# Editing a nanobody against a TfoX/Sxy family protein

The starting design is a nanobody (VHH) modelled against a mostly helical surface of a TfoX/Sxy family protein from Alphaproteobacteria. Nothing here is measured; every structure and outcome is computed.

Target, possibly a single domain of the protein: MSLQLARAQAEEIAERIAGLGPVAVTRFFSGAGLVLEGVQFAFVIAGSLYLKVDDETRPQFEAAGAAPFSYSGPKKQVVVTSYYETPASVLEEDDTLTAWAADAFGAARRTQAKKPKRARKPKAAKSS

Starting binder: EVQLVESGGGLVQPGGSLRLSCAASGRIEGFYAGGWYRQAPGKGRELVAGIYKGAPGPGYADSVKGRFTISRDNAKNTLYLQMNSLRPEDTAVYYCAFRRLVRRGGRVYVYDYWGQGTLVTVSS

Predicted starting complex, target first:
Amino acid sequence: MSLQLARAQAEEIAERIAGLGPVAVTRFFSGAGLVLEGVQFAFVIAGSLYLKVDDETRPQFEAAGAAPFSYSGPKKQVVVTSYYETPASVLEEDDTLTAWAADAFGAARRTQAKKPKRARKPKAAKSS
Amino acid sequence: EVQLVESGGGLVQPGGSLRLSCAASGRIEGFYAGGWYRQAPGKGRELVAGIYKGAPGPGYADSVKGRFTISRDNAKNTLYLQMNSLRPEDTAVYYCAFRRLVRRGGRVYVYDYWGQGTLVTVSS
């Protein structure tokens, strides 16, 4: 039931921001992920949309008073500083939401590009 | 087409202040983000401060919080950066930038507009 709701919410978001390109909706933990060009840049969990954040975009979210995604771990709260809740003011208008989603996609791509600066040719699991 | 011209840079002693201006030739309505970036010698360009559609106030890099203030005057198409309590590590070329989102035929295009930069040197 709640998983179906998260998927439906993510599909609505994907339609609203379809101008970015073909956004795919995937399963992600107890919710749904949003993927563009093979890169996840957002997810929906428990009725909230979370957008990918890096050092370049974090001030944008903090300026809006948005909080990072968090959940209860075995002994303490776990805070995921690479994803922030989307402000209500952003969700209210498709163009604003699309702009913030574009920034999230940019943050996701930059984060992916920072992995191995001098890529070792043979990785343990891969030949190509 | 929008052109951006920064001004207000210069040489200043530690603890001093400068005010940077970024004048835009053209309409800046419809931009969803405007901000200041800086690049020190041998380093990458980093965000300093930004104003964002959908956020009630500006955002700042941690290194400048409490010392720098960004503001915008829409009537003059101008973005400002008030820099107080300057330190030698603030020495950099400062760039203003605006981001526009354009929707055409169901697709979204993001355009970045950059100024040519203004040098700030903080040294005794």

Numbering is sequential along each chain. In the binder's CDR1, Y32 rests against target A99 and D103. In CDR2, Y52 meets target Q60, the backbones of K53 and G54 hydrogen bond to target W100 and S89 respectively, and A55 and P56 cover the target's A63–A64 patch.

In CDR3, R99 and R103 form salt bridges with target D103 and D95 respectively, L101 lies over target T98 and A99, and R107 and V108 bond to the backbone of target G19. From the framework, L47 touches target P59, while K65 pairs with target E62, which also has the like-charged binder D62 nearby.

## 1. Positions 53, 107 and 110

This step combines K to F at position 53, R to Y at position 107 and V to E at position 110. Beforehand, the K53 backbone bonds to target W100, R107 bonds to the backbone of target G19, and V110 grazes target A102.

Judged against the running best, still the starting design, the variant's predicted hold on the target is far looser. It cannot be placed reliably, and no single edit can be blamed. All are dropped.

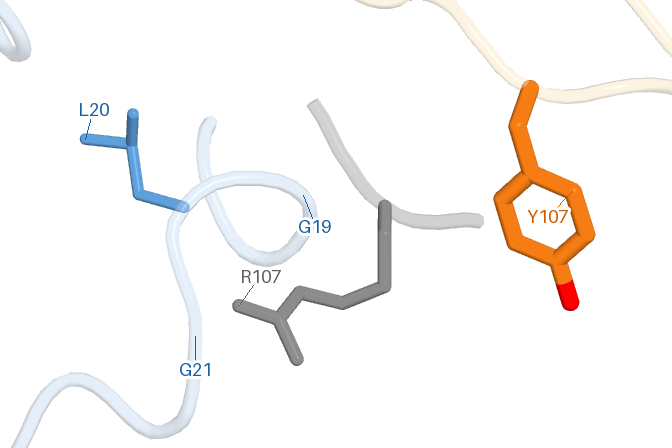
R to Y at position 107, overlaid on the earlier pose near target G19, L20 and G21, with the old side chain gray, the new one orange and target residues blue. Dashes in these pictures mark polar contacts in a single prediction; the text counts only contacts that most of the models share.

## 2. Position 32

The edit is Y to F at position 32, where the tyrosine contacts target A99 and D103 and hydrogen bonds to the latter.

It likely disfavors complex formation, so Y32 stays. The phenylalanine lies against target D95 and A99 but loses D103. Binder A55 also leaves target A63, and binder R107 loses its bond to target G19. The missing hydroxyl, a good donor for a carboxylate, is the probable cause.

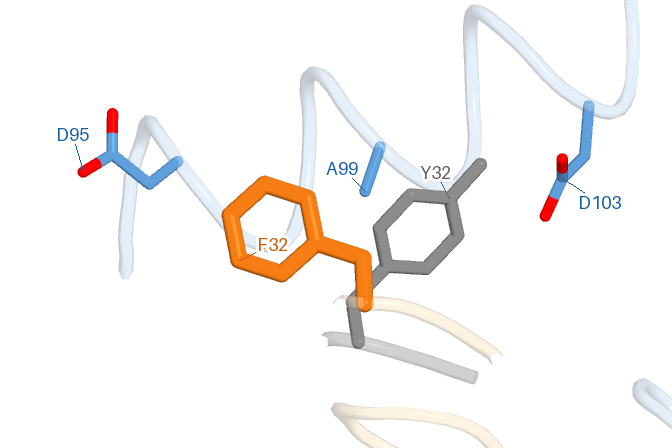
Y to F at position 32, with target D95, A99 and D103.

## 3. Position 103

The edit is R to Y at position 103 in CDR3. The arginine makes a salt bridge with target D95 and a hydrogen bond to target T98.

This one is worth a look, because it improves predicted binding to the target, and it joins the running best. Y103 hydrogen bonds to target D95, giving up the charge pair and the T98 bond. A stiffer side chain may cost less to order, though the contacts alone do not explain the gain.

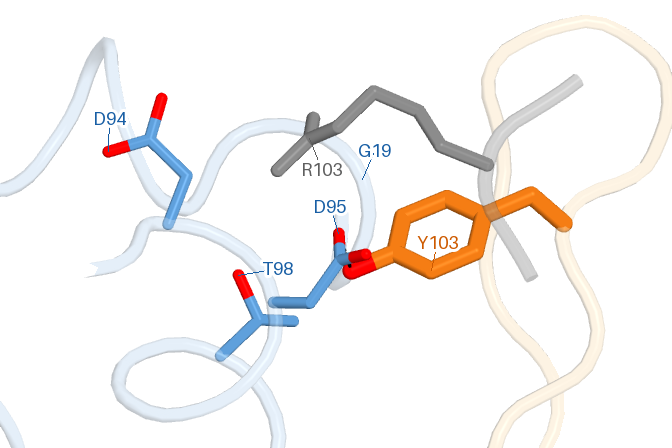
R to Y at position 103, with target G19, D94, D95 and T98.

## 4. Position 58

The edit is P to G at position 58 in CDR2, where the proline only brushes target A63.

Against the running best, the variant's modelled hold is firmer, and G58 is carried forward. The glycine itself hardly meets the target, but neighboring binder G57 gains a main-chain hydrogen bond with the backbone of target A63. Removing the proline ring plausibly frees the loop to settle against the helix.

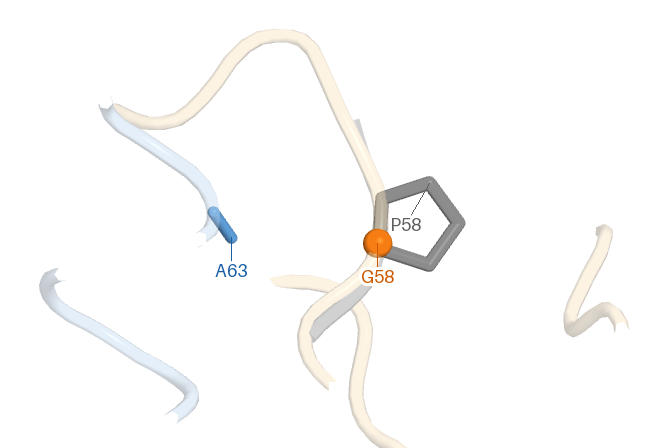
P to G at position 58, beside target A63.

## 5. Position 52

The edit is Y to F at position 52, a CDR2 residue resting against target Q60.

It is predicted to disfavor complex formation strongly and is dropped. F52 still meets target Q60, and binder L47 gains contact with target E56, but binder R107 loses its bonds to the backbone of target G19 and L20. The hydroxyl seems to matter, perhaps for seating the binder, although the local contacts do not show why.

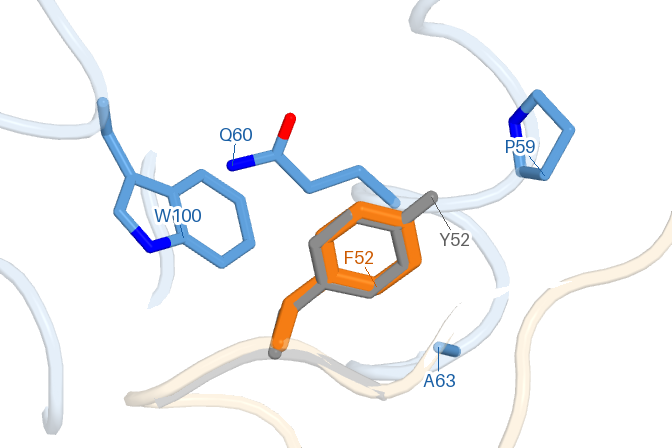
Y to F at position 52, with target P59, Q60, A63 and W100.

## 6. Positions 28, 34 and 112

This step makes I to L at position 28 and G to M at position 34, both in CDR1, and D to E at position 112 in CDR3. None of the old residues touches the target consistently.

The combination improves computed binding and becomes the running best. The new residues have no lasting target contact either, and the bond between binder G57 and target A63 disappears, so the interface offers no explanation. Better internal support for the loops is possible, but no edit can be credited alone.

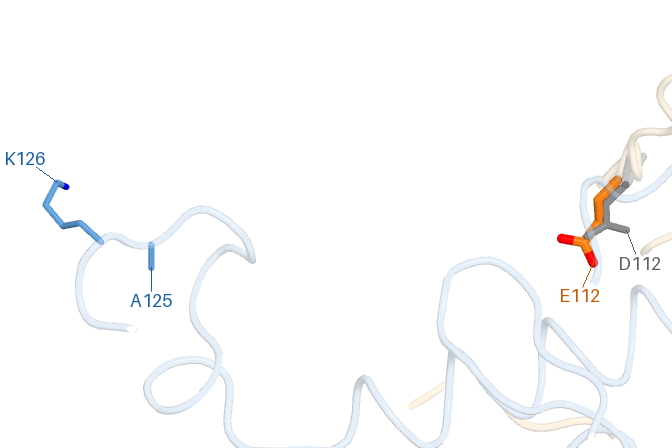
D to E at position 112, with target A125 and K126.

## 7. Position 54

The edit is G to L at position 54 in CDR2, where the glycine backbone hydrogen bonds to target S89.

Compared with the running best, the expected hold is much looser, so G54 stays. The leucine presses against target S89, V90 and T96, and the binder shifts. Binder Y52 reaches target A63, binder R99 bonds to target Q60, and binder D62 moves away from target E62, but the backbone bonds to target S89 and W100 are lost. The added bulk probably pries this turn from its seat.

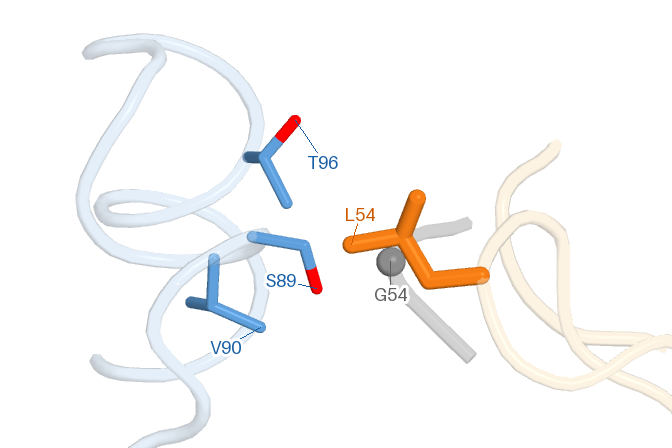
G to L at position 54, with target S89, V90 and T96.

## 8. Position 57

The edit is G to W at position 57, a CDR2 glycine that just skims target A63.

It likely leaves complex formation about unaffected and is not kept. W57 lies against target A63 and A64 and restores the backbone bond with A63. There appears to be room for a large ring, yet the extra contact brings no clear predicted benefit.

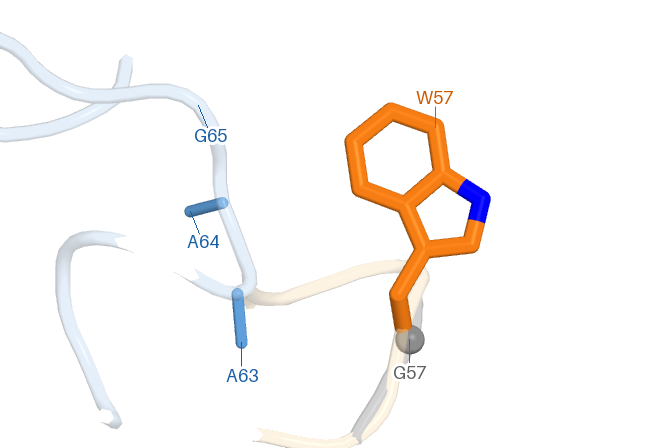
G to W at position 57, with target A63, A64 and G65.

## 9. Position 107

The edit is R to S at position 107 in CDR3. In the running best, the arginine bonds to the backbone of target G19 and L20 and leans on target G21.

The edit is worth a look, because it hardly moves predicted binding, although the serine retains only a glancing contact with target G19. The arginine's bonds may do little more than repay the cost of ordering and desolvating it. R107 stays.

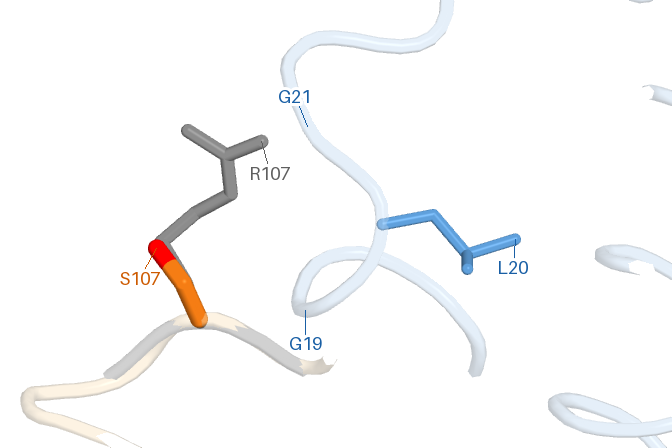
R to S at position 107, with target G19, L20 and G21.

## 10. Position 57

The edit is G to I at position 57, again replacing the glycine that skims target A63.

The modelled hold is neither clearly firmer nor looser than that of the running best, and G57 remains. The isoleucine sits against target A63. Taken with the tryptophan, this suggests a tolerant position where added nonpolar surface earns little.

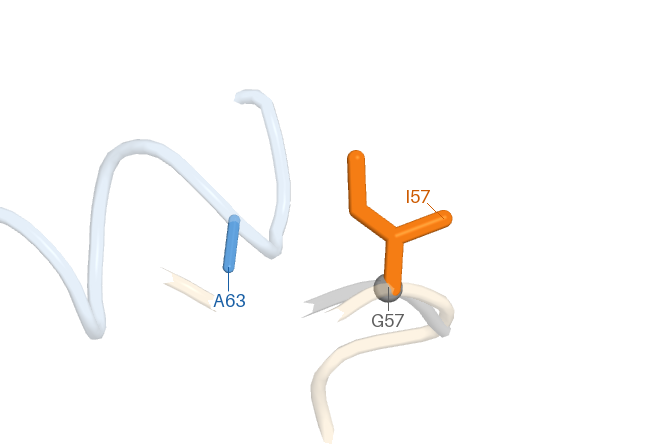
G to I at position 57, beside target A63.

## 11. Position 59

The edit is G to Y at position 59 in CDR2, where the glycine lightly touches target P59 and A63.

It likely disfavors complex formation by a wide margin and is dropped. Y59 meets target P59 and Q60, while binder Y52 gains contact with target W100 and bonds to target Q60 and D103. Binder A55 leaves target A63 and A64, and binder D62 draws away from target E62. The ring seems to fit only by rearranging CDR2 on the target.

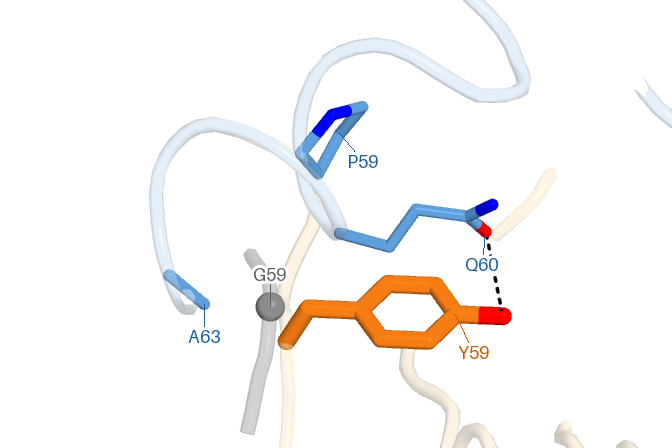
G to Y at position 59, with target P59, Q60 and A63.

## 12. Position 99

The edit is R to Q at position 99, the CDR3 arginine that forms a salt bridge with target D103.

It severely impairs predicted binding, and R99 stays. No dependable arrangement of the complex emerges. Glutamine is shorter and neutral, so the likely cause is loss of the charge and reach needed to pair with the aspartate.

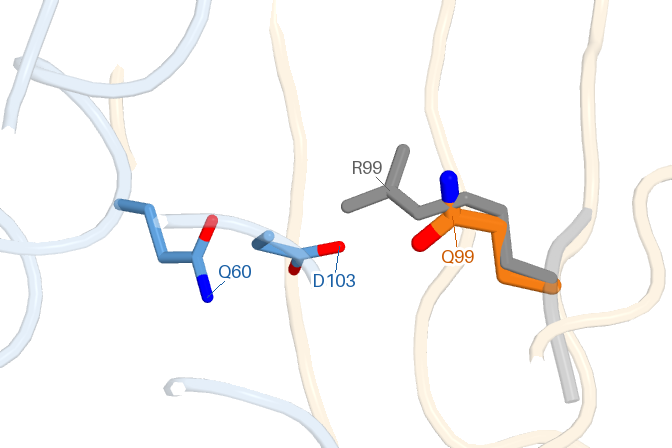
R to Q at position 99, overlaid on the earlier pose near target Q60 and D103.

## 13. Position 59

The edit is G to A at position 59, adding a methyl group where glycine brushes target P59 and A63.

Judged against the running best, the computed hold is about the same, so G59 remains. The alanine rests on target P59. Binder A55 trades target A63 for W100, and binder R107 loses touch with target G21. A methyl apparently fits where the tyrosine ring is too large.

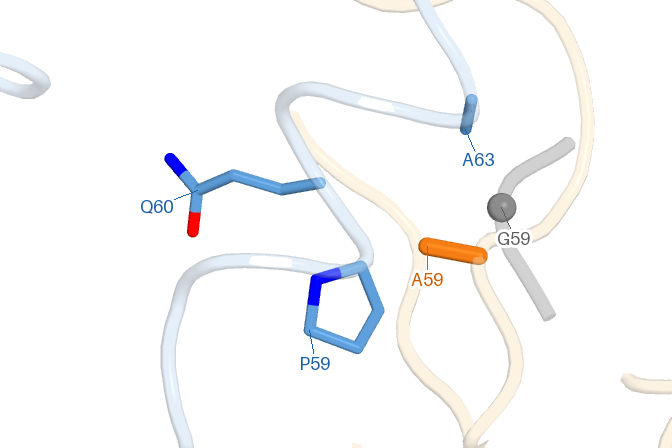
G to A at position 59, with target P59, Q60 and A63.

## 14. Positions 57, 99 and 108

This step combines G to K at position 57, R to E at position 99 and V to T at position 108. G57 skims target A63, and R99 pairs with target D103. V108 shares a backbone bond with target G19 and nestles among target G19, L20 and T98.

The set likely disfavors complex formation heavily and is discarded. The variant has no trustworthy placement. Repulsion between binder E99 and target D103 would agree with step 12, but the other edits may contribute.

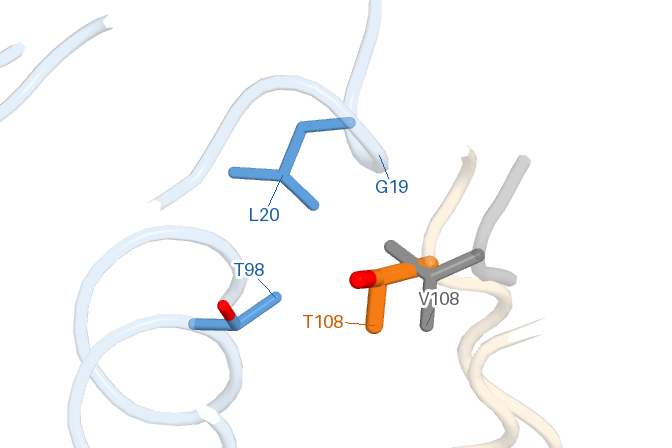
V to T at position 108, overlaid on the earlier pose near target G19, L20 and T98.

## 15. Position 32

The edit is Y to Q at position 32, whose tyrosine lies against target A99 and D103 and bonds to the latter.

It greatly impairs modelled binding, and Y32 stays. The glutamine keeps only target A99. Binder R107 loses its bond to target L20, and binder V108 leaves target T98. Since phenylalanine also falls short, the site probably needs both the ring and its hydroxyl.

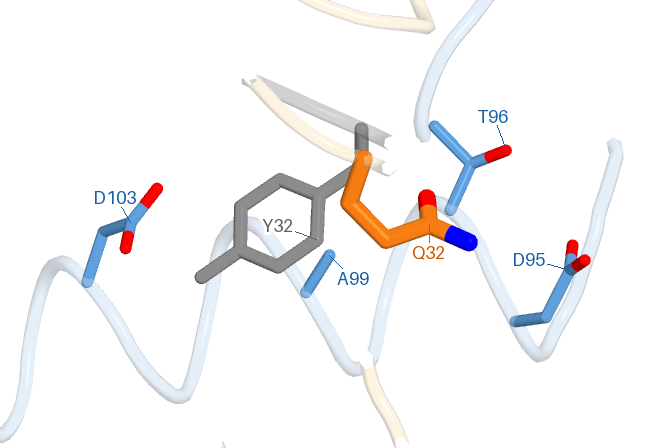
Y to Q at position 32, with target D95, T96, A99 and D103.

## 16. Position 59

The edit is G to E at position 59, the glycine in light contact with target P59 and A63.

Next to the running best, the predicted hold is far looser, and G59 stays. The bound arrangement is too uncertain to read contacts from. Crowding would fit the tyrosine and alanine results, and repulsion from target E62 may add to it.

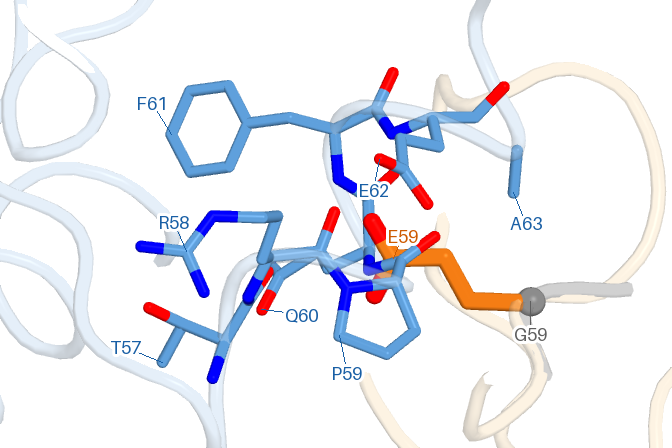
G to E at position 59, overlaid on the earlier pose beside target T57 through A63.

## The final design

The overall best comes from step 6. It carries I to L at position 28, G to M at position 34, P to G at position 58, R to Y at position 103 and D to E at position 112. Its interface is confidently modelled, and it is predicted to bind far better than the starting design.

Final binder: EVQLVESGGGLVQPGGSLRLSCAASGRLEGFYAMGWYRQAPGKGRELVAGIYKGAPGGGYADSVKGRFTISRDNAKNTLYLQMNSLRPEDTAVYYCAFRRLVYRGGRVYVYEYWGQGTLVTVSS

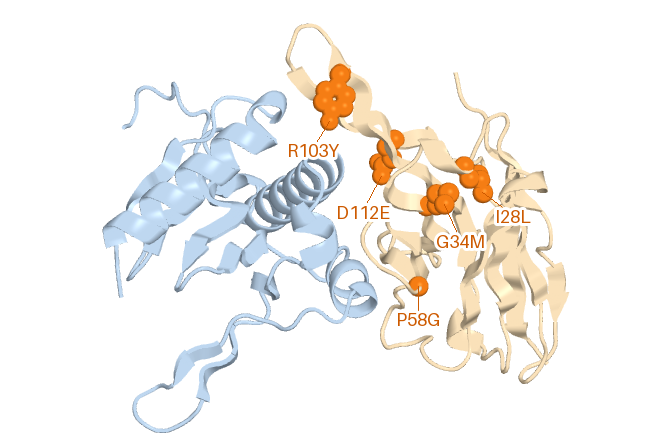
The whole final complex, with the target pale blue, the binder pale orange and side chains that differ from the start as orange spheres.

## What this target wants

The predictions favor a binder that meets target D103 with an arginine at position 99 and a tyrosine at 32, and keeps another tyrosine at 52 against target Q60. They prefer tyrosine to arginine at binder position 103, facing target D95, and glycine to proline at 58. Binder L28, M34 and E112 are favored as a group.

CDR2 appears to need a close approach, with glycine at 54 and glycine or alanine at 59. Binder positions 57 and 107 tolerate the single edits tried. Binder L47, A55, P56, L101 and V108 supply nonpolar contact and K65 a salt bridge, though none is tested alone.

The predictions argue against bulk at binder positions 54 and 59, glutamate at 59, removing the positive charge at 99, and dropping the tyrosine hydroxyl at 32 or 52. They favor preserving the fit of the loops over simply adding contact.